# Side chains at a minibinder's interface with aminodeoxychorismate synthase

The target was subunit II of bacterial aminodeoxychorismate synthase: MVIIVDNYDSFTYNLVQQIGAFGEKMEVFRNDKISLDKIEKETPSHIIISPGPCTPKEAGISNDIIRYFSGKIPILGVCLGHQCIAYTYGADIIRARRLMHGKTSMIIHDGKTIYKGLSNPFMATRYHSLIVKEDSLPDCFEITARADNDEIMGIRHKVHLLEGVQFHPESFLTEEGPKLLKNFLML

The starting design was an 86-residue minibinder: MKLLKVKLISARLEKLEGGETAARVIVKAGSVRFFFIAVFDENGEIHDEEKLIKWLLNMFKNEEGFNEKETKKMIKKILEKVKKLQ

A model of the two together, with the target as the first chain:
């Protein structure tokens, strides 16, 4: 069973539908409508932290979920969720030099874990004004993907099953997105 | 039994950086909802419209009452409504 933490973003609909299309049972909770105890009682196999309109500081319980469940349950953070992962481990989240609203980029990646068997590069939708500041990323993370303008698009904890992606795998323009999500559910 | 209905739940225009116009769109069919951003070209058509239609058909194909031909017609009608927001 997969838990999706919804940070009040319309893209969460697409995550729900794509995970459901794999035949996985799931529960969706808003970031202010769930507790760590509730998640632990549900015994999820995976946790997904959704996109959202705010910064990690306003992401409700999303940061606490990352702190508590890292190393216990596989976690994928998408867009805001990716930023929450980095932020929770002490990275700075800063304004991007270029706003990416409804545009696409080619994503170059390391071909491992969630990226296994995906085209390299592949096209992905980006919808964000914030990015992880590269020189603030702790040594426990590796950079797993970059856009064609060299911005960080993916991170992975070196030990825990904890990955973030800045782009939107759930968008119709991210054709490799279903494979990425399926790969995550296989972890 | 009943033919699957496709409904437009919301559509809101926005201006993108660079001056393009887009619509933030939510659609529903049966038990599923999907969000997409439709970016308009200079003629008021939707960029990648055929890819979007194919994607929505694939997302709705397991819903009760799905019929590819009829569902595609409903999707096209919805996209025409979205284009008229301009």
């Amino acid at each position: 069973m997969v838990i999706i933490v919804d940070n009040y973003d319309s893209f969460t609909y697409n995550l729900v539908q794509q995970i459901g299309a794999f035949g996985e049972k799931m529960e969706v909770f808003r970031n202010d409508k769930i507790s760590l105890d509730k998640i632990e009682k549900e015994t999820p196999s995976h946790i997904i932290i959704s996109p959202g309109p705010c910064t990690p500081k306003e992401a409700g319980i999303s940061n606490d979920i990352i702190r508590y469940f890292s190393g216990k349950i596989p976690i994928l953070g998408v867009c805001l969720g990716h930023q929450c992962i980095a932020y929770t481990y002490g990275a700075d989240i800063i304004r991007a030099r270029r706003l990416m609203h409804g545009k696409t980029s080619m994503i170059i990646h390391d071909g491992k874990t969630i990226y296994k068997g995906l085209s390299n590069p592949f096209m992905a939708t980006r919808y964000h004004s914030l990015i992880v500041k590269e020189d603030s990323l702790p040594d426990c993370f590796e950079i797993t993907a970059r856009a064609d303008n060299d911005e960080i698009m993916g991170i992975r904890h070196k030990v825990h099953l904890l990955e973030g992606v800045q782009f939107h795998p759930e968008s119709f323009l991210t054709e490799e997105g279903p494979k990425l999500l399926k790969n995550f559910l296989m972890l | 039994m009943k033919l699957l209905k496709v409904k437009l739940i919301s559509a809101r225009l926005e201006k993108l950086e660079g001056g393009e116009t887009a619509a933030r769109v939510i659609v529903k069919a049966g038990s599923v909802r999907f969000f997409f951003i439709a970016v308009f070209d200079e003629n008021g058509e939707i960029h990648d419209e055929e890819k979007l239609i194919k994607w929505l058909l694939n997302m709705f194909k397991n819903e009760e009452g799905f019929n590819e031909k009829e569902t595609k017609k409903m999707i096209k009608k919805i996209l025409e409504k979205v284009k008229k927001l301009q």

In the starting model, the binder's third strand lay against a helical stretch of the target containing S10, F11, Y13, N14 and Q17. Its first helix and a nearby loop met target F172, L173 and E175, while residues in and between its first two strands reached target L99, H101, K103 and Y127. All structures and outcomes here were computed, with no experimental confirmation.

Each variant was compared with the parent sequence, meaning the best design up to that point.

## The target's helical face and the F172 loop

The first variant changed I to Q at position 26, and predicted binding went sharply downward. In the binder's second strand, I26 had rested against target Y13. Glutamine left the complex without a reliable model, possibly because a polar amide covers an aromatic ring less well than a hydrophobic side chain does.

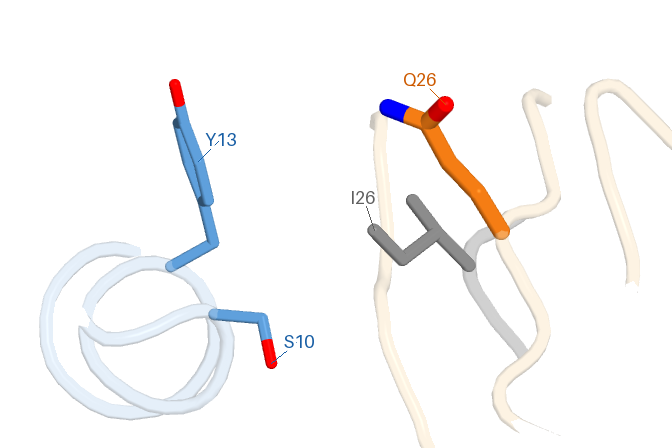
I to Q at position 26 beside target S10 and Y13, with the old side chain gray, the new one orange and target residues blue. These views use one predicted model apiece and draw its polar contacts as dashes; the discussion ignores those that don't recur across predictions.

Modelling L to I at position 52 suggested essentially unchanged binding. Both isomers reached target F172 from the binder's first helix, and binder K51 picked up a contact with that ring too. The site apparently tolerated different branching at the same size, but the parent sequence kept its leucine.

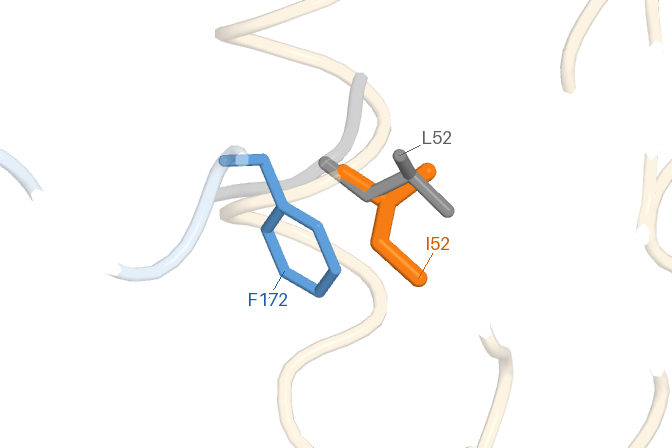
L to I at position 52, with target F172.

The binder was next altered by E to D at position 14 and F to L at position 35. Its predicted grip loosened greatly. E14, in the first strand, had hydrogen-bonded to target Y127. F35, in the third, had nestled against target S10 and F11 while its backbone hydrogen-bonded to N14. Both replacements shortened the reach, but with two changes and no dependable pose, neither could be singled out.

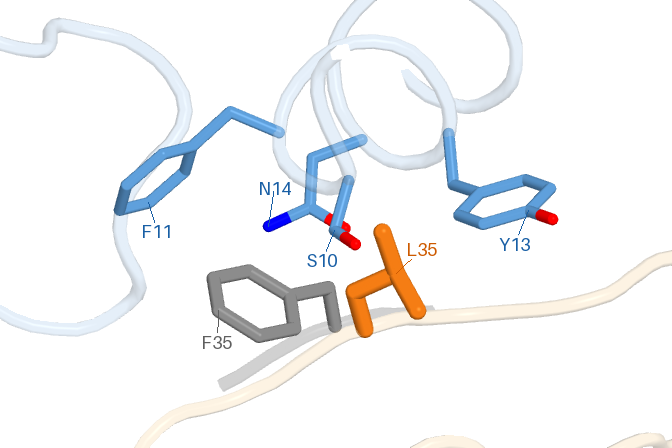
F to L at position 35, overlaid on the parent's pose, with target S10, F11, Y13 and N14.

When F to M at position 35 was examined alone, computed binding was greatly diminished. The binder could no longer be placed with confidence. Methionine is hydrophobic but flexible, so the surface at target S10 and F11 probably needed something closer to phenylalanine's flat, rigid shape.

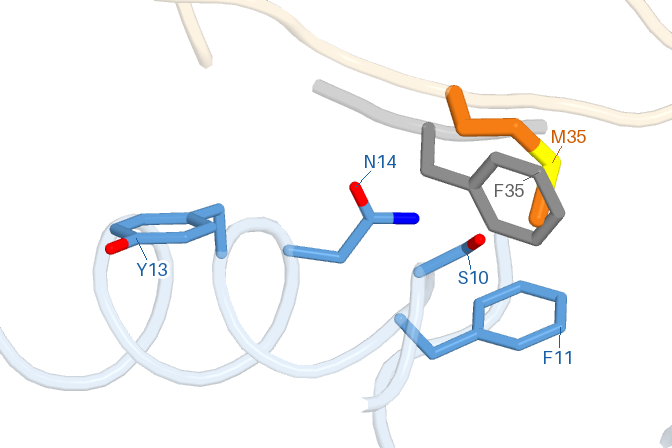
F to M at position 35, with target S10, F11, Y13 and N14.

Changing I to H at position 37 seemed to hurt badly in the prediction. This third-strand isoleucine had touched two target rings, F11 and Y127. The variant yielded no trustworthy arrangement, perhaps because histidine's polar nitrogens were costly to bury there.

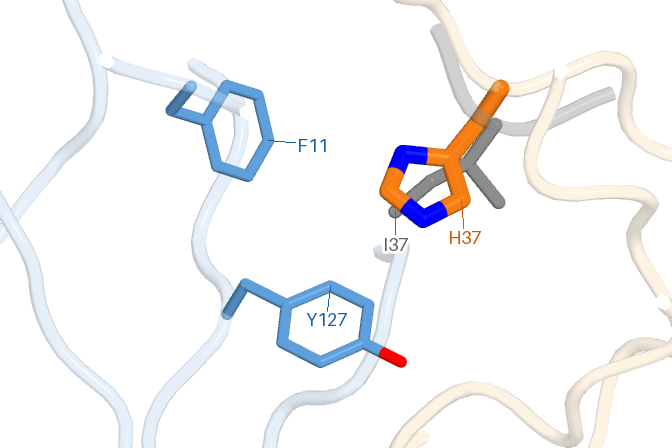
I to H at position 37, overlaid on the parent's pose, with target F11 and Y127.

W to L at position 55 was expected to lower affinity. From the first helix, the broad tryptophan ring had spanned target N14 and F172. Leucine may have been too small to cover both, though its own contacts remained uncertain.

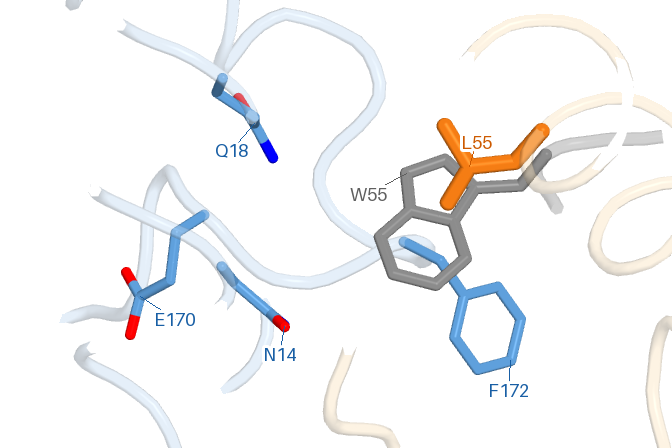
W to L at position 55, with target N14, Q18, E170 and F172.

For V to Y at position 32, predicted binding fell steeply. The compact third-strand valine had sat against target Q17. Tyrosine might have crowded that spot, but there was no convincing pose in which to check.

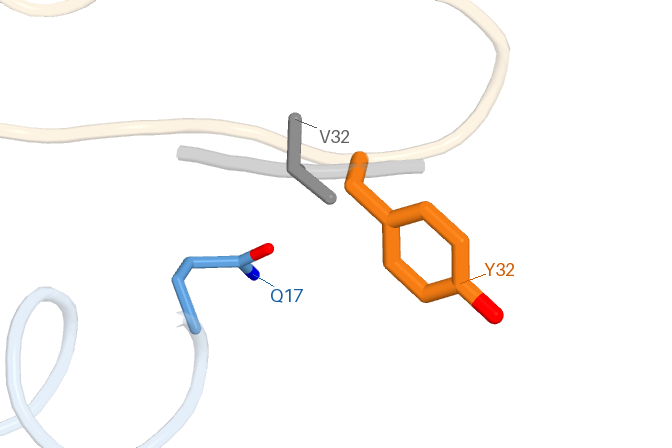
V to Y at position 32, with target Q17.

Modelling F to I at position 35 together with L to Y at position 52 suggested much poorer binding. One change removed the ring beside target S10 and F11, and the other added a ring beside target F172. The binder's placement became unreliable. Since another change at position 35 had been very costly alone, this said little about tyrosine at 52.

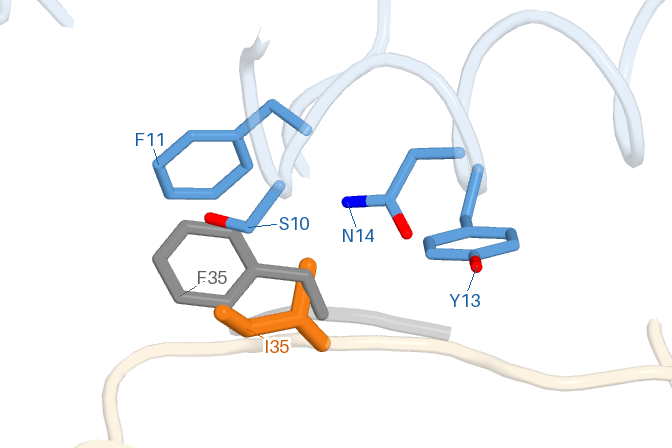
F to I at position 35, with target S10, F11, Y13 and N14.

## The binder's loops and third strand

Altering the binder by E to K at position 17 loosened its modelled grip. The loop glutamate had leaned on target L99, whereas the lysine variant had no well-defined pose. Reversing the charge near target R95 may have introduced repulsion.

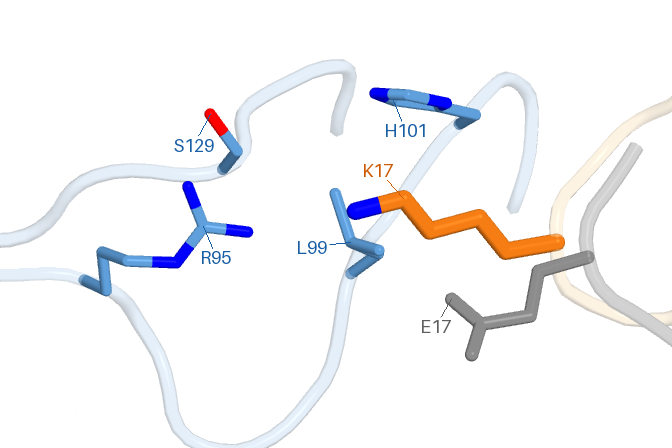
E to K at position 17, overlaid on the parent's pose, with target R95, L99, H101 and S129.

V to N at position 32 was examined alongside F to Y at position 35, and predicted binding was severely reduced. Both added polarity where hydrophobic side chains had met the target, at Q17 and at S10 and F11 respectively. Burying those polar groups could have been costly, but no clear pose emerged and the effects were inseparable. The starting design remained the parent sequence.

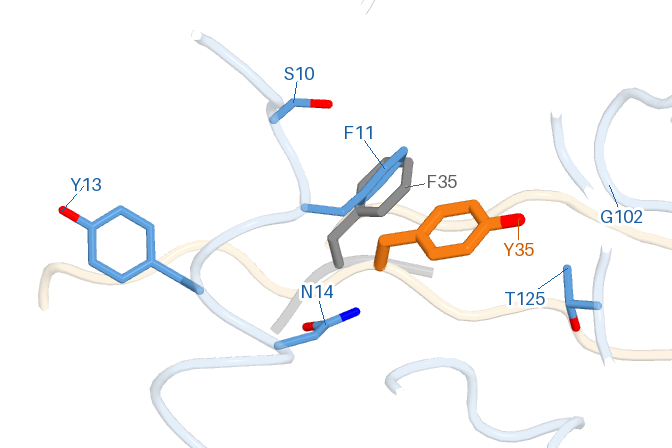
F to Y at position 35, with target S10, F11, Y13, N14, G102 and T125.

The change from H to E at position 47 seemed to help computed binding. Neither residue made a lasting contact with the target from this loop position, so the contacts did not explain the gain. E47 was carried into the parent sequence.

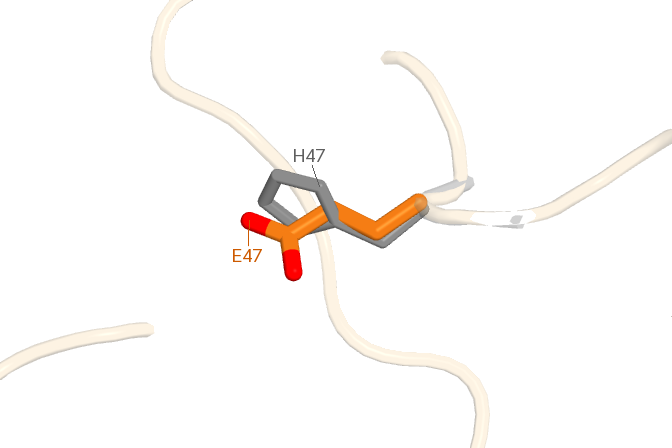
H to E at position 47, with no target residue near enough to draw.

S to K at position 31, combined with D to H at position 48, was expected to raise affinity. Both sat in loops. Position 31 had no consistent target partner before or after, while H48 lay against target L173 as the aspartate had. Binder V39 also gained a contact with target G102. Removing a negative charge beside a leucine may have helped, but neither change was tested alone. Both joined the parent sequence.

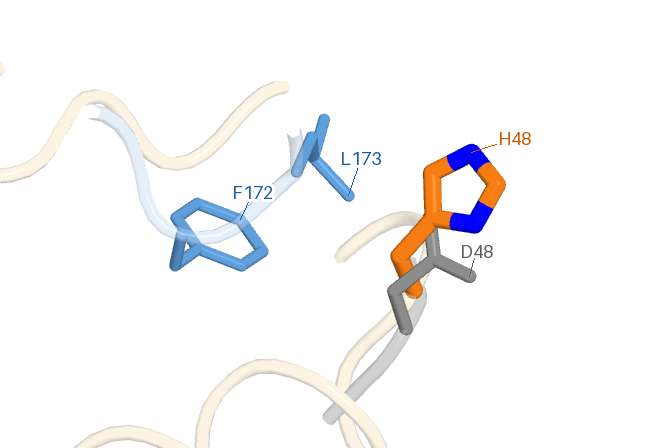
D to H at position 48, with target F172 and L173.

## Polar contacts at target Y127 and K103

With E to I at position 14, predicted binding moved downward. Isoleucine could not replace the hydrogen bond to target Y127 and found no stable contact of its own. Binder I37 also lost touch with target F11, and binder V39 with target G102, suggesting that the glutamate helped seat neighbouring parts of the binder.

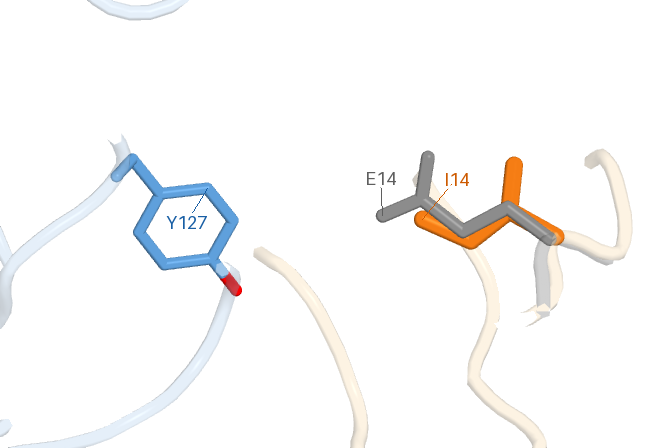
E to I at position 14, with target Y127.

Modelling E to Y at position 20 pointed to poorer binding. The second-strand glutamate had formed a salt bridge with target K103, whereas tyrosine merely lay against it. Binder K51 added packing against target E175, and binder I26 regained a lapsed contact with target Y13, but these apparently did not make up for the lost charge pair.

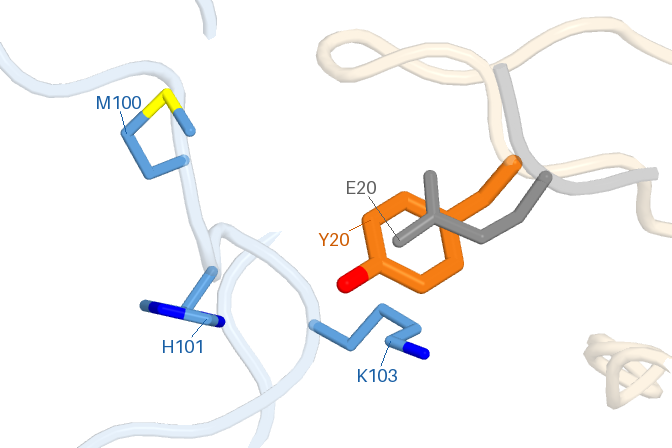
E to Y at position 20, with target M100, H101 and K103.

## Packing at target L173, N14 and Q17

The binder was then altered by H to M at position 48, which weakened its predicted hold. Methionine still touched target L173, although binder V39 lost its contact with target G102. Aspartate, histidine and methionine had all reached that leucine, so neither the contact itself nor hydrophobicity explained the preference. H48 stayed.

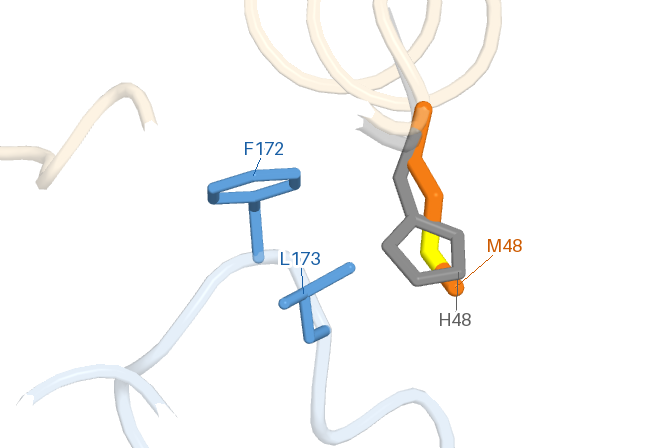
H to M at position 48, with target F172 and L173.

When F to L at position 34 was examined, computed binding was enhanced. Leucine kept this third-strand position's contacts with target N14 and Q17. Binder I26 returned to target Y13, and binder M59 in the first helix reached target Q17. The smaller side chain may have let its neighbours settle closer, and it was kept.

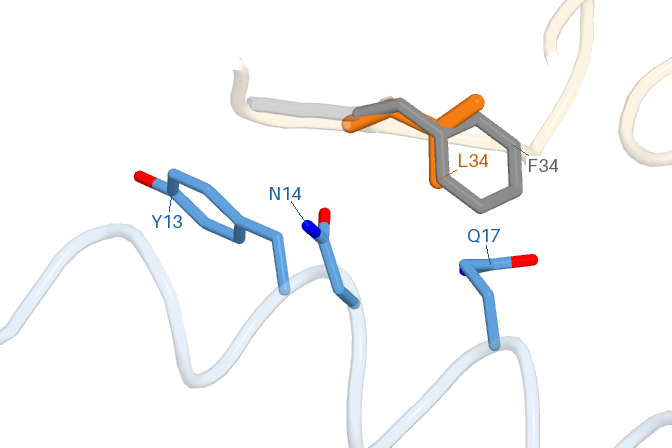
F to L at position 34, with target Y13, N14 and Q17.

## The whole interface

The best design carried S to K at position 31, F to L at position 34, H to E at position 47 and D to H at position 48. It ranked far above the start, with a confidently predicted interface.

Its sequence was: MKLLKVKLISARLEKLEGGETAARVIVKAGKVRLFFIAVFDENGEIEHEEKLIKWLLNMFKNEEGFNEKETKKMIKKILEKVKKLQ

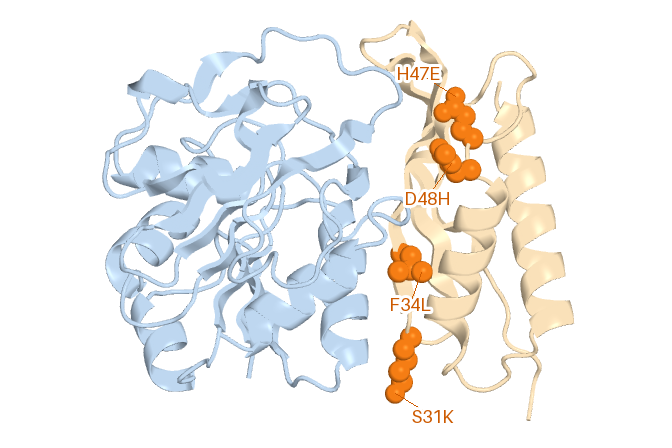
The final complex, with the target pale blue, the binder pale orange and side chains that differ from the start as orange spheres.

For this target, the predictions favored a closely fitted hydrophobic patch on the binder: I26 against target Y13, a compact V32 against Q17, the F35 ring against S10 and F11, and I37 against F11 and Y127. Leucine was preferred to phenylalanine at binder position 34. Against target F172, they favored a broad tryptophan at 55 and accepted either leucine or isoleucine at 52.

Around that patch, they favored binder glutamates at 14 for the hydrogen bond to target Y127, at 20 for the salt bridge to K103, and at 17 beside L99. Binder E47 and the pairing of K31 with H48 were also preferred, for less evident reasons. The changes to avoid, by these predictions, were polar residues at 26 or 37, a bulky ring at 32, loss of the ring at 35 or 55, methionine at 48, and loss of the acidic group at 14, 17 or 20.